# Nanobody mutations against a bacterial DUF3703 protein

The target is a bacterial DUF3703 domain-containing protein.

Target sequence: MNHDDGSTLTARILEELTLSDLLVESGDLNLAFHHLERAHVLGQASTYQHTRIHWRMLKIAVKQHSAREIWGQIIRIIGASTKTPFGIYPKGNTGRADVWFFKTMPIPEDLQKILAGK

Starting nanobody: QVQLVESGGGMVQPGGSLRLSCAASGFTSSSDDESWVRRAPGKGPEWVSVIRGDSGSTSYADSVEGRFTISRDNAKNTLYLQMNSLKPEDTALYYCARLESGGFFDTYYWGQGTQVTVSS

Here is the predicted structure of the unmutated complex.
Amino acid sequence: MNHDDGSTLTARILEELTLSDLLVESGDLNLAFHHLERAHVLGQASTYQHTRIHWRMLKIAVKQHSAREIWGQIIRIIGASTKTPFGIYPKGNTGRADVWFFKTMPIPEDLQKILAGK
Amino acid sequence: QVQLVESGGGMVQPGGSLRLSCAASGFTSSSDDESWVRRAPGKGPEWVSVIRGDSGSTSYADSVEGRFTISRDNAKNTLYLQMNSLKPEDTALYYCARLESGGFFDTYYWGQGTQVTVSS
Repeated sequence: MNHDDGSTLTARILEELTLSDLLVESGDLNLAFHHLERAHVLGQASTYQHTRIHWRMLKIAVKQHSAREIWGQIIRIIGASTKTPFGIYPKGNTGRADVWFFKTMPIPEDLQKILAGK
Repeated sequence: QVQLVESGGGMVQPGGSLRLSCAASGFTSSSDDESWVRRAPGKGPEWVSVIRGDSGSTSYADSVEGRFTISRDNAKNTLYLQMNSLKPEDTALYYCARLESGGFFDTYYWGQGTQVTVSS
């Protein structure tokens, strides 16, 4: 039986990143970004994951030619790398530029189970 | 120049088995995370399995747990997916993916996919 406390969360984050990158290659940028929103919810407690997720969001924003999203993601990369090590992050936040930087948001039920370990 | 080439797909009857291979070349790290993803006709992509580069630990989607096994042969630089007890819903184009680790600015690489068709 495969019990996996930290690896299970990491595996679920990798799942979302993998799906996002595949969707970028097929040109479905909105759905790709949705998977990054899910990854952001799961990974915002980890400085490494939090920052790398925003990097992907920035790459999509560039492909979408969205100045608002581009600037929002640059700011969030700085915030993730400087604030996450000190536990300063809004739980449930999707990471989109049109969501206030510190807004706490309801966590979808499937992601709640992953975060709780069940 | 990095490259991933999937092989081993084909037609198989329900209950059958296939082993997919993904040959990698041009990668400079041996600790990359590697994944299998599938896309059924007319559907979005579905993550199947991952093997962690740093620990070798594996994880599977609920729909394939107990039937599929991911493994890696570092000497041959090849990723495998052993698929047993195949079902019609496993019919899909299967891709391998490799996360080239470079800190925060990592990149996923993909092959072109190999088709698996499960039908009676």

All structures and binding effects here are computed, and none has been measured.

## D33N

The starting nanobody is the first parent, the best design so far against which mutations are judged. Its CDR1 residue Asp33 rests against target Leu14. Changing it to asparagine gives a predicted loss. The mutation removes a charge while keeping the shape, but the modelled complex is too uncertain to show why that matters.

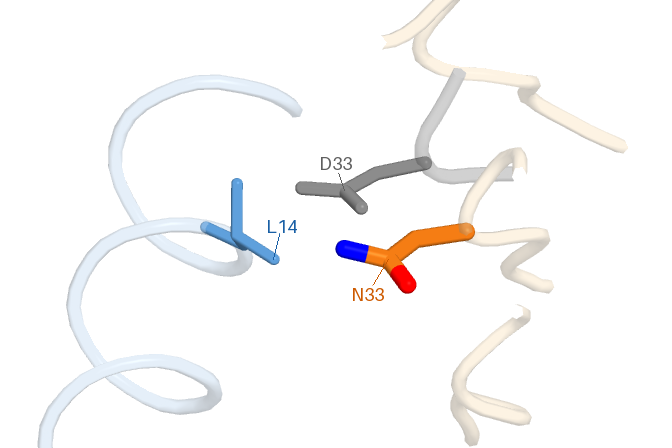
D33N beside target Leu14, with the old side chain gray, the new one orange and the target's residues blue. Dashes in these pictures mark polar contacts in a single prediction; only those that persist from model to model count as bonds in the text.

## S101I

Ser101 in CDR3 only grazes target Tyr48. With isoleucine there, the design is predicted to bind worse. No reliable placement emerges, though a branched, nonpolar side chain may be awkward in this loop.

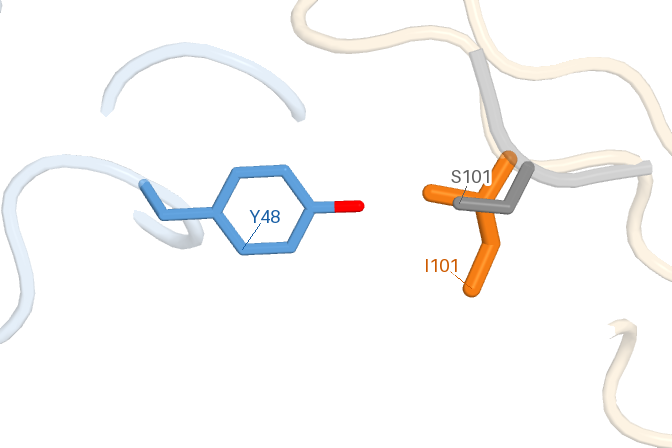
S101I beside target Tyr48.

## S57Y+G103Y

CDR2 Ser57 brushes target Asp4 and Ser7, while the backbone of CDR3 Gly103 hydrogen-bonds to target Tyr48. When both become tyrosine, computed binding goes down. The new contacts are uncertain, and either ring could be crowding the interface.

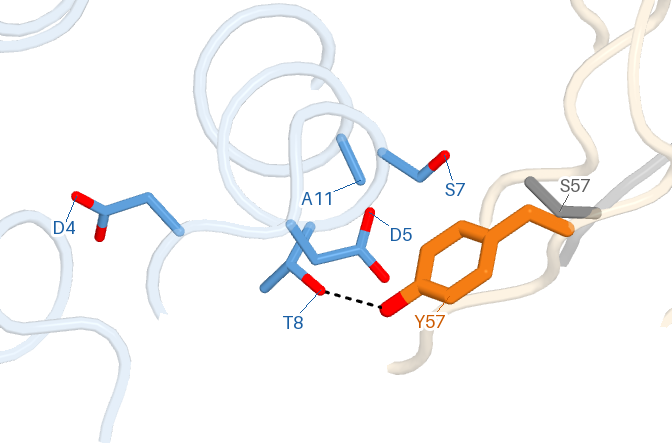
S57Y near target Asp4, Ser7 and Ala11.

## D33F

Binder Asp33, against target Leu14, now becomes phenylalanine. This mutation is predicted to be harmful, and yields no dependable binding geometry. Since asparagine also loses, the aspartate's charge may matter despite its nonpolar neighbor.

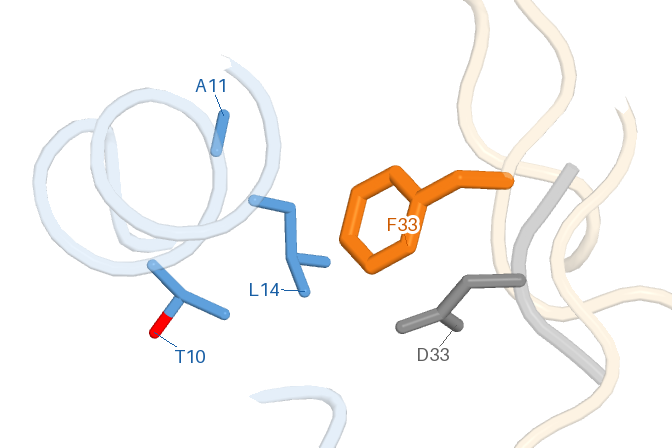
D33F near target Thr10, Ala11 and Leu14.

## F104W+F105L

In CDR3, Phe104 lies against target Tyr48 and Thr51, and Phe105 against target Trp55. Enlarging the first to tryptophan and trimming the second to leucine brings a predicted loss. Extra bulk or lost aromatic packing could be responsible, but there is no trustworthy model to consult.

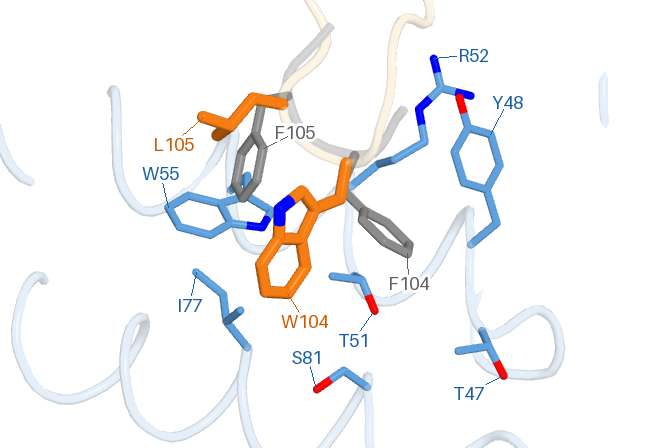
F104W+F105L among target Tyr48, Thr51, Trp55 and Ile77.

## D106E

CDR3 Asp106 forms salt bridges with target Arg52 and Arg56. Glutamate keeps the charge and adds a methylene group. Computed binding falls, and the nanobody's placement is unclear. Reach may therefore matter as well as charge.

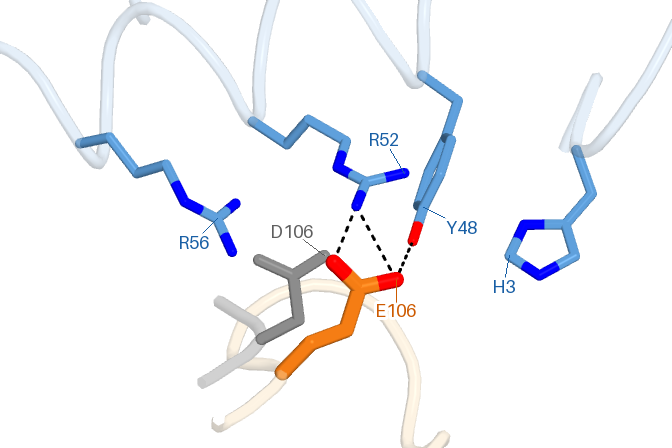
D106E near target Tyr48, Arg52 and Arg56.

## D106P

Proline replaces the same binder aspartate, the partner of target Arg52 and Arg56. The design is predicted to bind worse. Its contacts cannot be assigned, but proline cannot form salt bridges, which is a plausible cost.

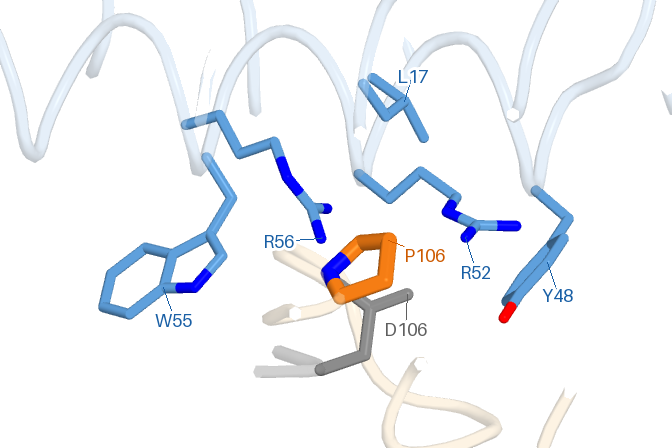
D106P laid onto the parent's pose, near target Arg52, Trp55 and Arg56.

## F104T

Binder Phe104, which touches target Tyr48 and Thr51, becomes threonine. The result is a predicted loss, so the starting nanobody remains the parent. The structure is unresolved, though a polar hydroxyl may suit this patch poorly.

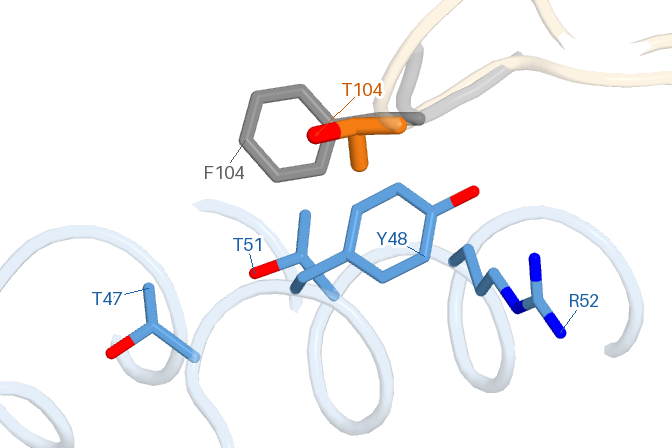
F104T near target Tyr48, Thr51 and Arg52.

## R52I

The binder's own Arg52, in CDR2, leans on target Thr10. Replacing it with isoleucine gives a large predicted gain, and this design becomes the parent.

Ile52 contacts target Ser7, Thr10 and Ala11. Elsewhere, hydrogen bonds appear between the binder's Asp106 backbone and target Arg56, and between binder Trp110 and target Asp21. The small, uncharged residues at the start of this target helix probably accommodate a hydrophobic side chain better than a long, charged one that is costly to strip of water.

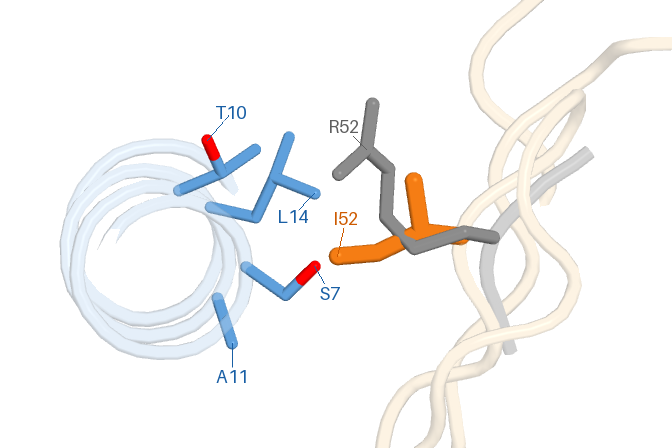
R52I near target Ser7, Thr10, Ala11 and Leu14.

## I52T+Y108A

Threonine replaces binder Ile52, which meets target Ser7, Thr10 and Ala11. Alanine replaces CDR3 Tyr108, which lies across target Leu17, Thr18, Asp21 and Arg56 and hydrogen-bonds to Thr18. Computed binding drops sharply.

Thr52 keeps only target Ala11, and Ala108 only target Asp21, now with a backbone hydrogen bond. Reduced packing is a likely cause, although the pair does not reveal each mutation's share.

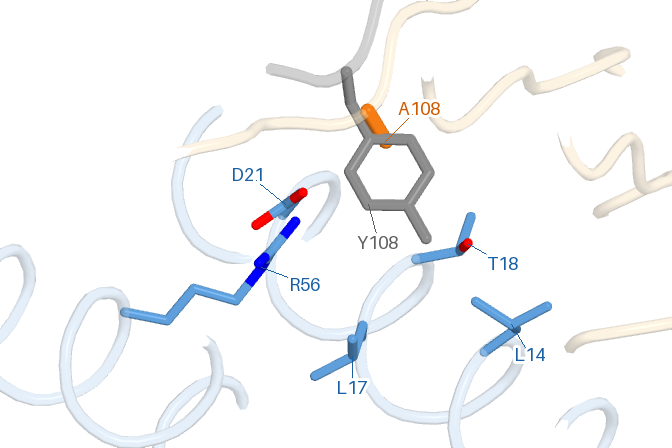
Y108A near target Leu17, Thr18, Asp21 and Arg56.

## V50L

CDR2 Val50 touches target Ala11. Lengthening it to leucine is predicted to be harmful. Leu50 reaches target Leu14 as well, but binder Ile52 loses target Thr10, and binder Trp110 trades its hydrogen bond to target Asp21 for packing. The added bulk may unsettle the fit elsewhere.

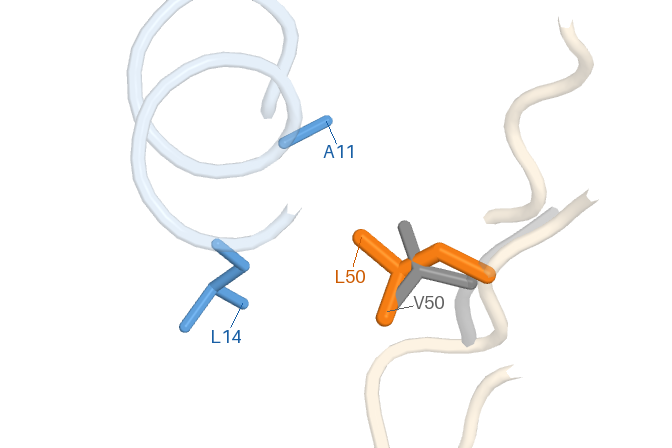
V50L beside target Ala11 and Leu14.

## Y108P

Binder Tyr108, spanning target Leu17, Thr18, Asp21 and Arg56, becomes proline. The mutation is predicted to be harmless but no real help, so the parent stays.

Pro108 touches only target Asp21, while framework Val37 and Trp110 gain packing on target Leu22 and on Asp21 and Glu25, respectively. The tyrosine thus seems replaceable. That casts suspicion on I52T in the earlier pair, though alanine and proline need not behave alike.

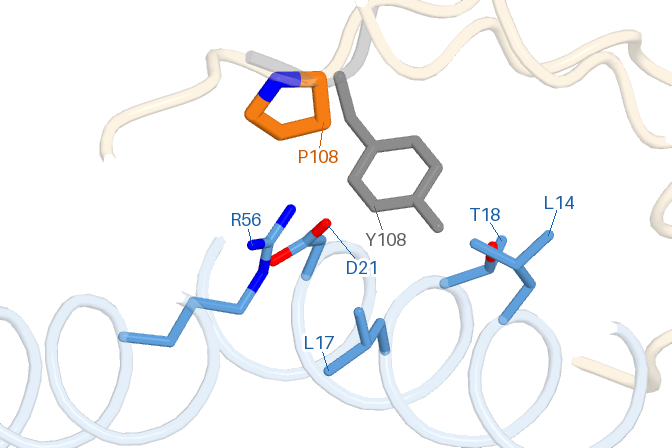
Y108P near target Leu17, Thr18, Asp21 and Arg56.

## F104P

In the parent, Phe104 sits against target Tyr48, Thr51 and Arg52. With proline there, the design is predicted to bind better and becomes the parent, carrying R52I+F104P.

Pro104 keeps the same partners, and binder Phe105 gains target Thr51, although binder Tyr108 loses a hydrogen bond to target Thr18. Proline may stiffen CDR3 in a useful shape while preserving nonpolar contact. Smaller size alone is an unlikely explanation, since threonine gives a predicted loss.

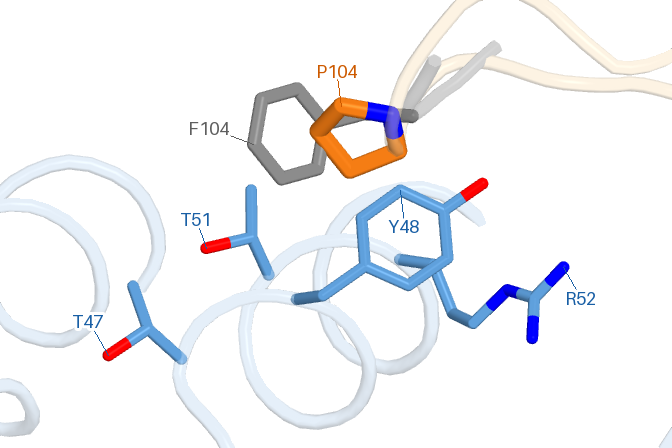
F104P near target Tyr48, Thr51 and Arg52.

## I52R

Binder Ile52, now against target Thr10 and Ala11, reverts to arginine. Computed binding goes down. The arginine retains only target Thr10, supporting the inference that this patch prefers a hydrophobic partner with either residue at binder position 104.

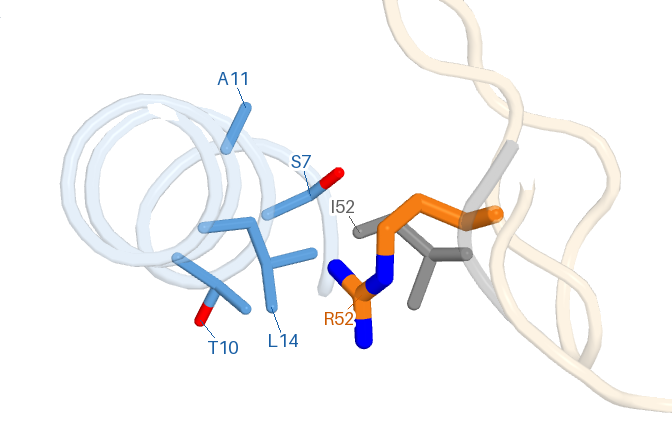
I52R near target Ser7, Thr10, Ala11 and Leu14.

## I52F+E100P

Phenylalanine replaces binder Ile52 at target Thr10 and Ala11, and proline replaces CDR3 Glu100, which has no lasting target contact. Together they are predicted to be helpful, and both pass into the new parent.

Phe52 extends over target Asp4, Gly6, Thr10, Ala11 and Leu14. Binder Ser31 and Asp33 gain hydrogen bonds to target Asn2, though Asp33 also approaches the like-charged target Asp4, and binder Asp106 loses hydrogen bonds to target Tyr48 and Arg56. The ring may help settle the target's N-terminal loop, and Pro100 may restrain CDR3. Neither is tested alone, so the credit belongs to the pair.

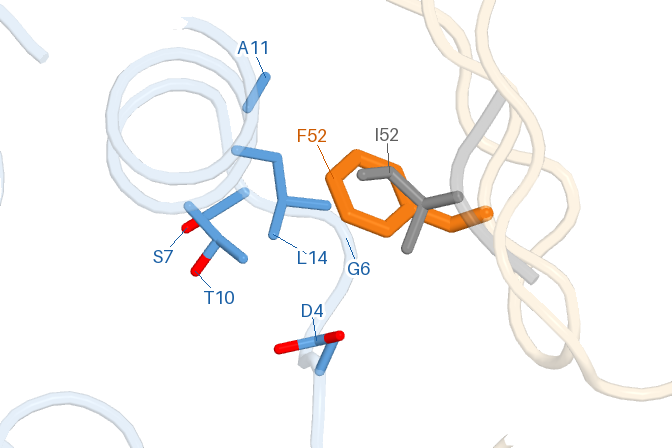
I52F among target Asp4, Gly6, Thr10, Ala11 and Leu14.

## P104F+D106E

Binder Pro104, against target Tyr48, Thr51 and Arg52, returns to phenylalanine. Glutamate replaces binder Asp106, which pairs with target Arg52 and Arg56 and makes a backbone hydrogen bond to target Trp55. A predicted loss follows.

Phe104 keeps the packing partners and adds a backbone hydrogen bond to target Tyr48, while binder Gly103 loses its own. Glu106 forms neither salt bridge, only a backbone hydrogen bond to target Arg56. Both mutations probably contribute, as earlier single changes favor proline and aspartate.

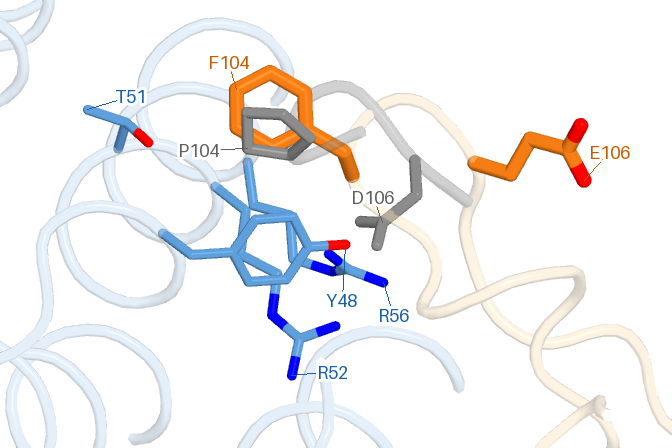
P104F+D106E near target Tyr48, Thr51, Arg52 and Arg56.

## L99F+G103K

CDR3 Leu99 has only glancing contact with target Asp4, Leu14, Arg52 and Arg56, and binder Gly103 hydrogen-bonds through its backbone to target Tyr48. With phenylalanine and lysine in their places, the design is predicted to bind far worse, and the parent stands.

No credible complex is available to explain this. Both designs that replace Gly103 lose, hinting that a side chain fits poorly there, but each carries another mutation.

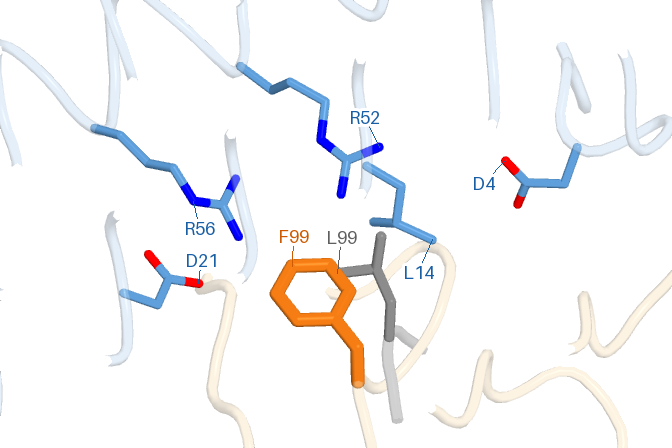
L99F near target Asp4, Leu14, Arg52 and Arg56.

## R52F+E100P+F104P

The best design overall carries these three mutations relative to the start, and is predicted to bind far better than it.

Final nanobody: QVQLVESGGGMVQPGGSLRLSCAASGFTSSSDDESWVRRAPGKGPEWVSVIFGDSGSTSYADSVEGRFTISRDNAKNTLYLQMNSLKPEDTALYYCARLPSGGPFDTYYWGQGTQVTVSS

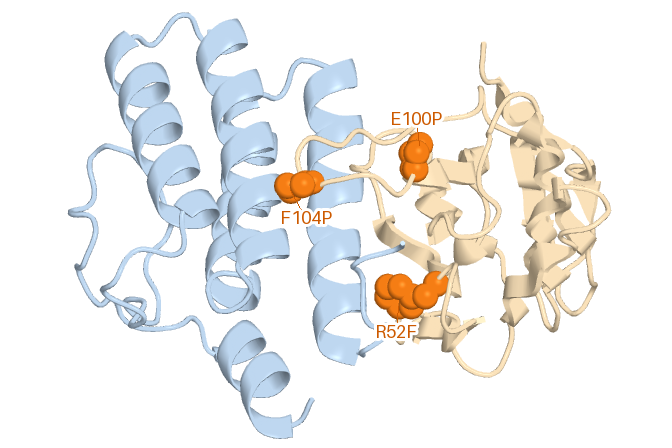
The final complex, with the target pale blue, the binder pale orange and side chains that differ from the start as orange spheres.

## What this target wants from a binder

The predictions favor a hydrophobic side chain at binder position 52, facing target Thr10 and Ala11. Isoleucine beats arginine, and phenylalanine does better still when accompanied by Pro100.

In CDR3, they favor proline at 104 against target Tyr48, Thr51 and Arg52, and the short, acidic Asp106 at target Arg52 and Arg56. Binder Gly103 and Phe105, which meet target Tyr48 and Trp55, seem worth keeping, though they are changed only in pairs. Position 108 tolerates proline. Framework Val37, Pro45, Trp47 and Trp110 provide a largely nonpolar surface for the target helix from Glu15 to Leu23, but no mutation tests them.

The predictions disfavor arginine at binder position 52, threonine at 104, and glutamate or proline at 106. They also argue against leucine at 50, isoleucine at 101, and asparagine or phenylalanine in place of Asp33.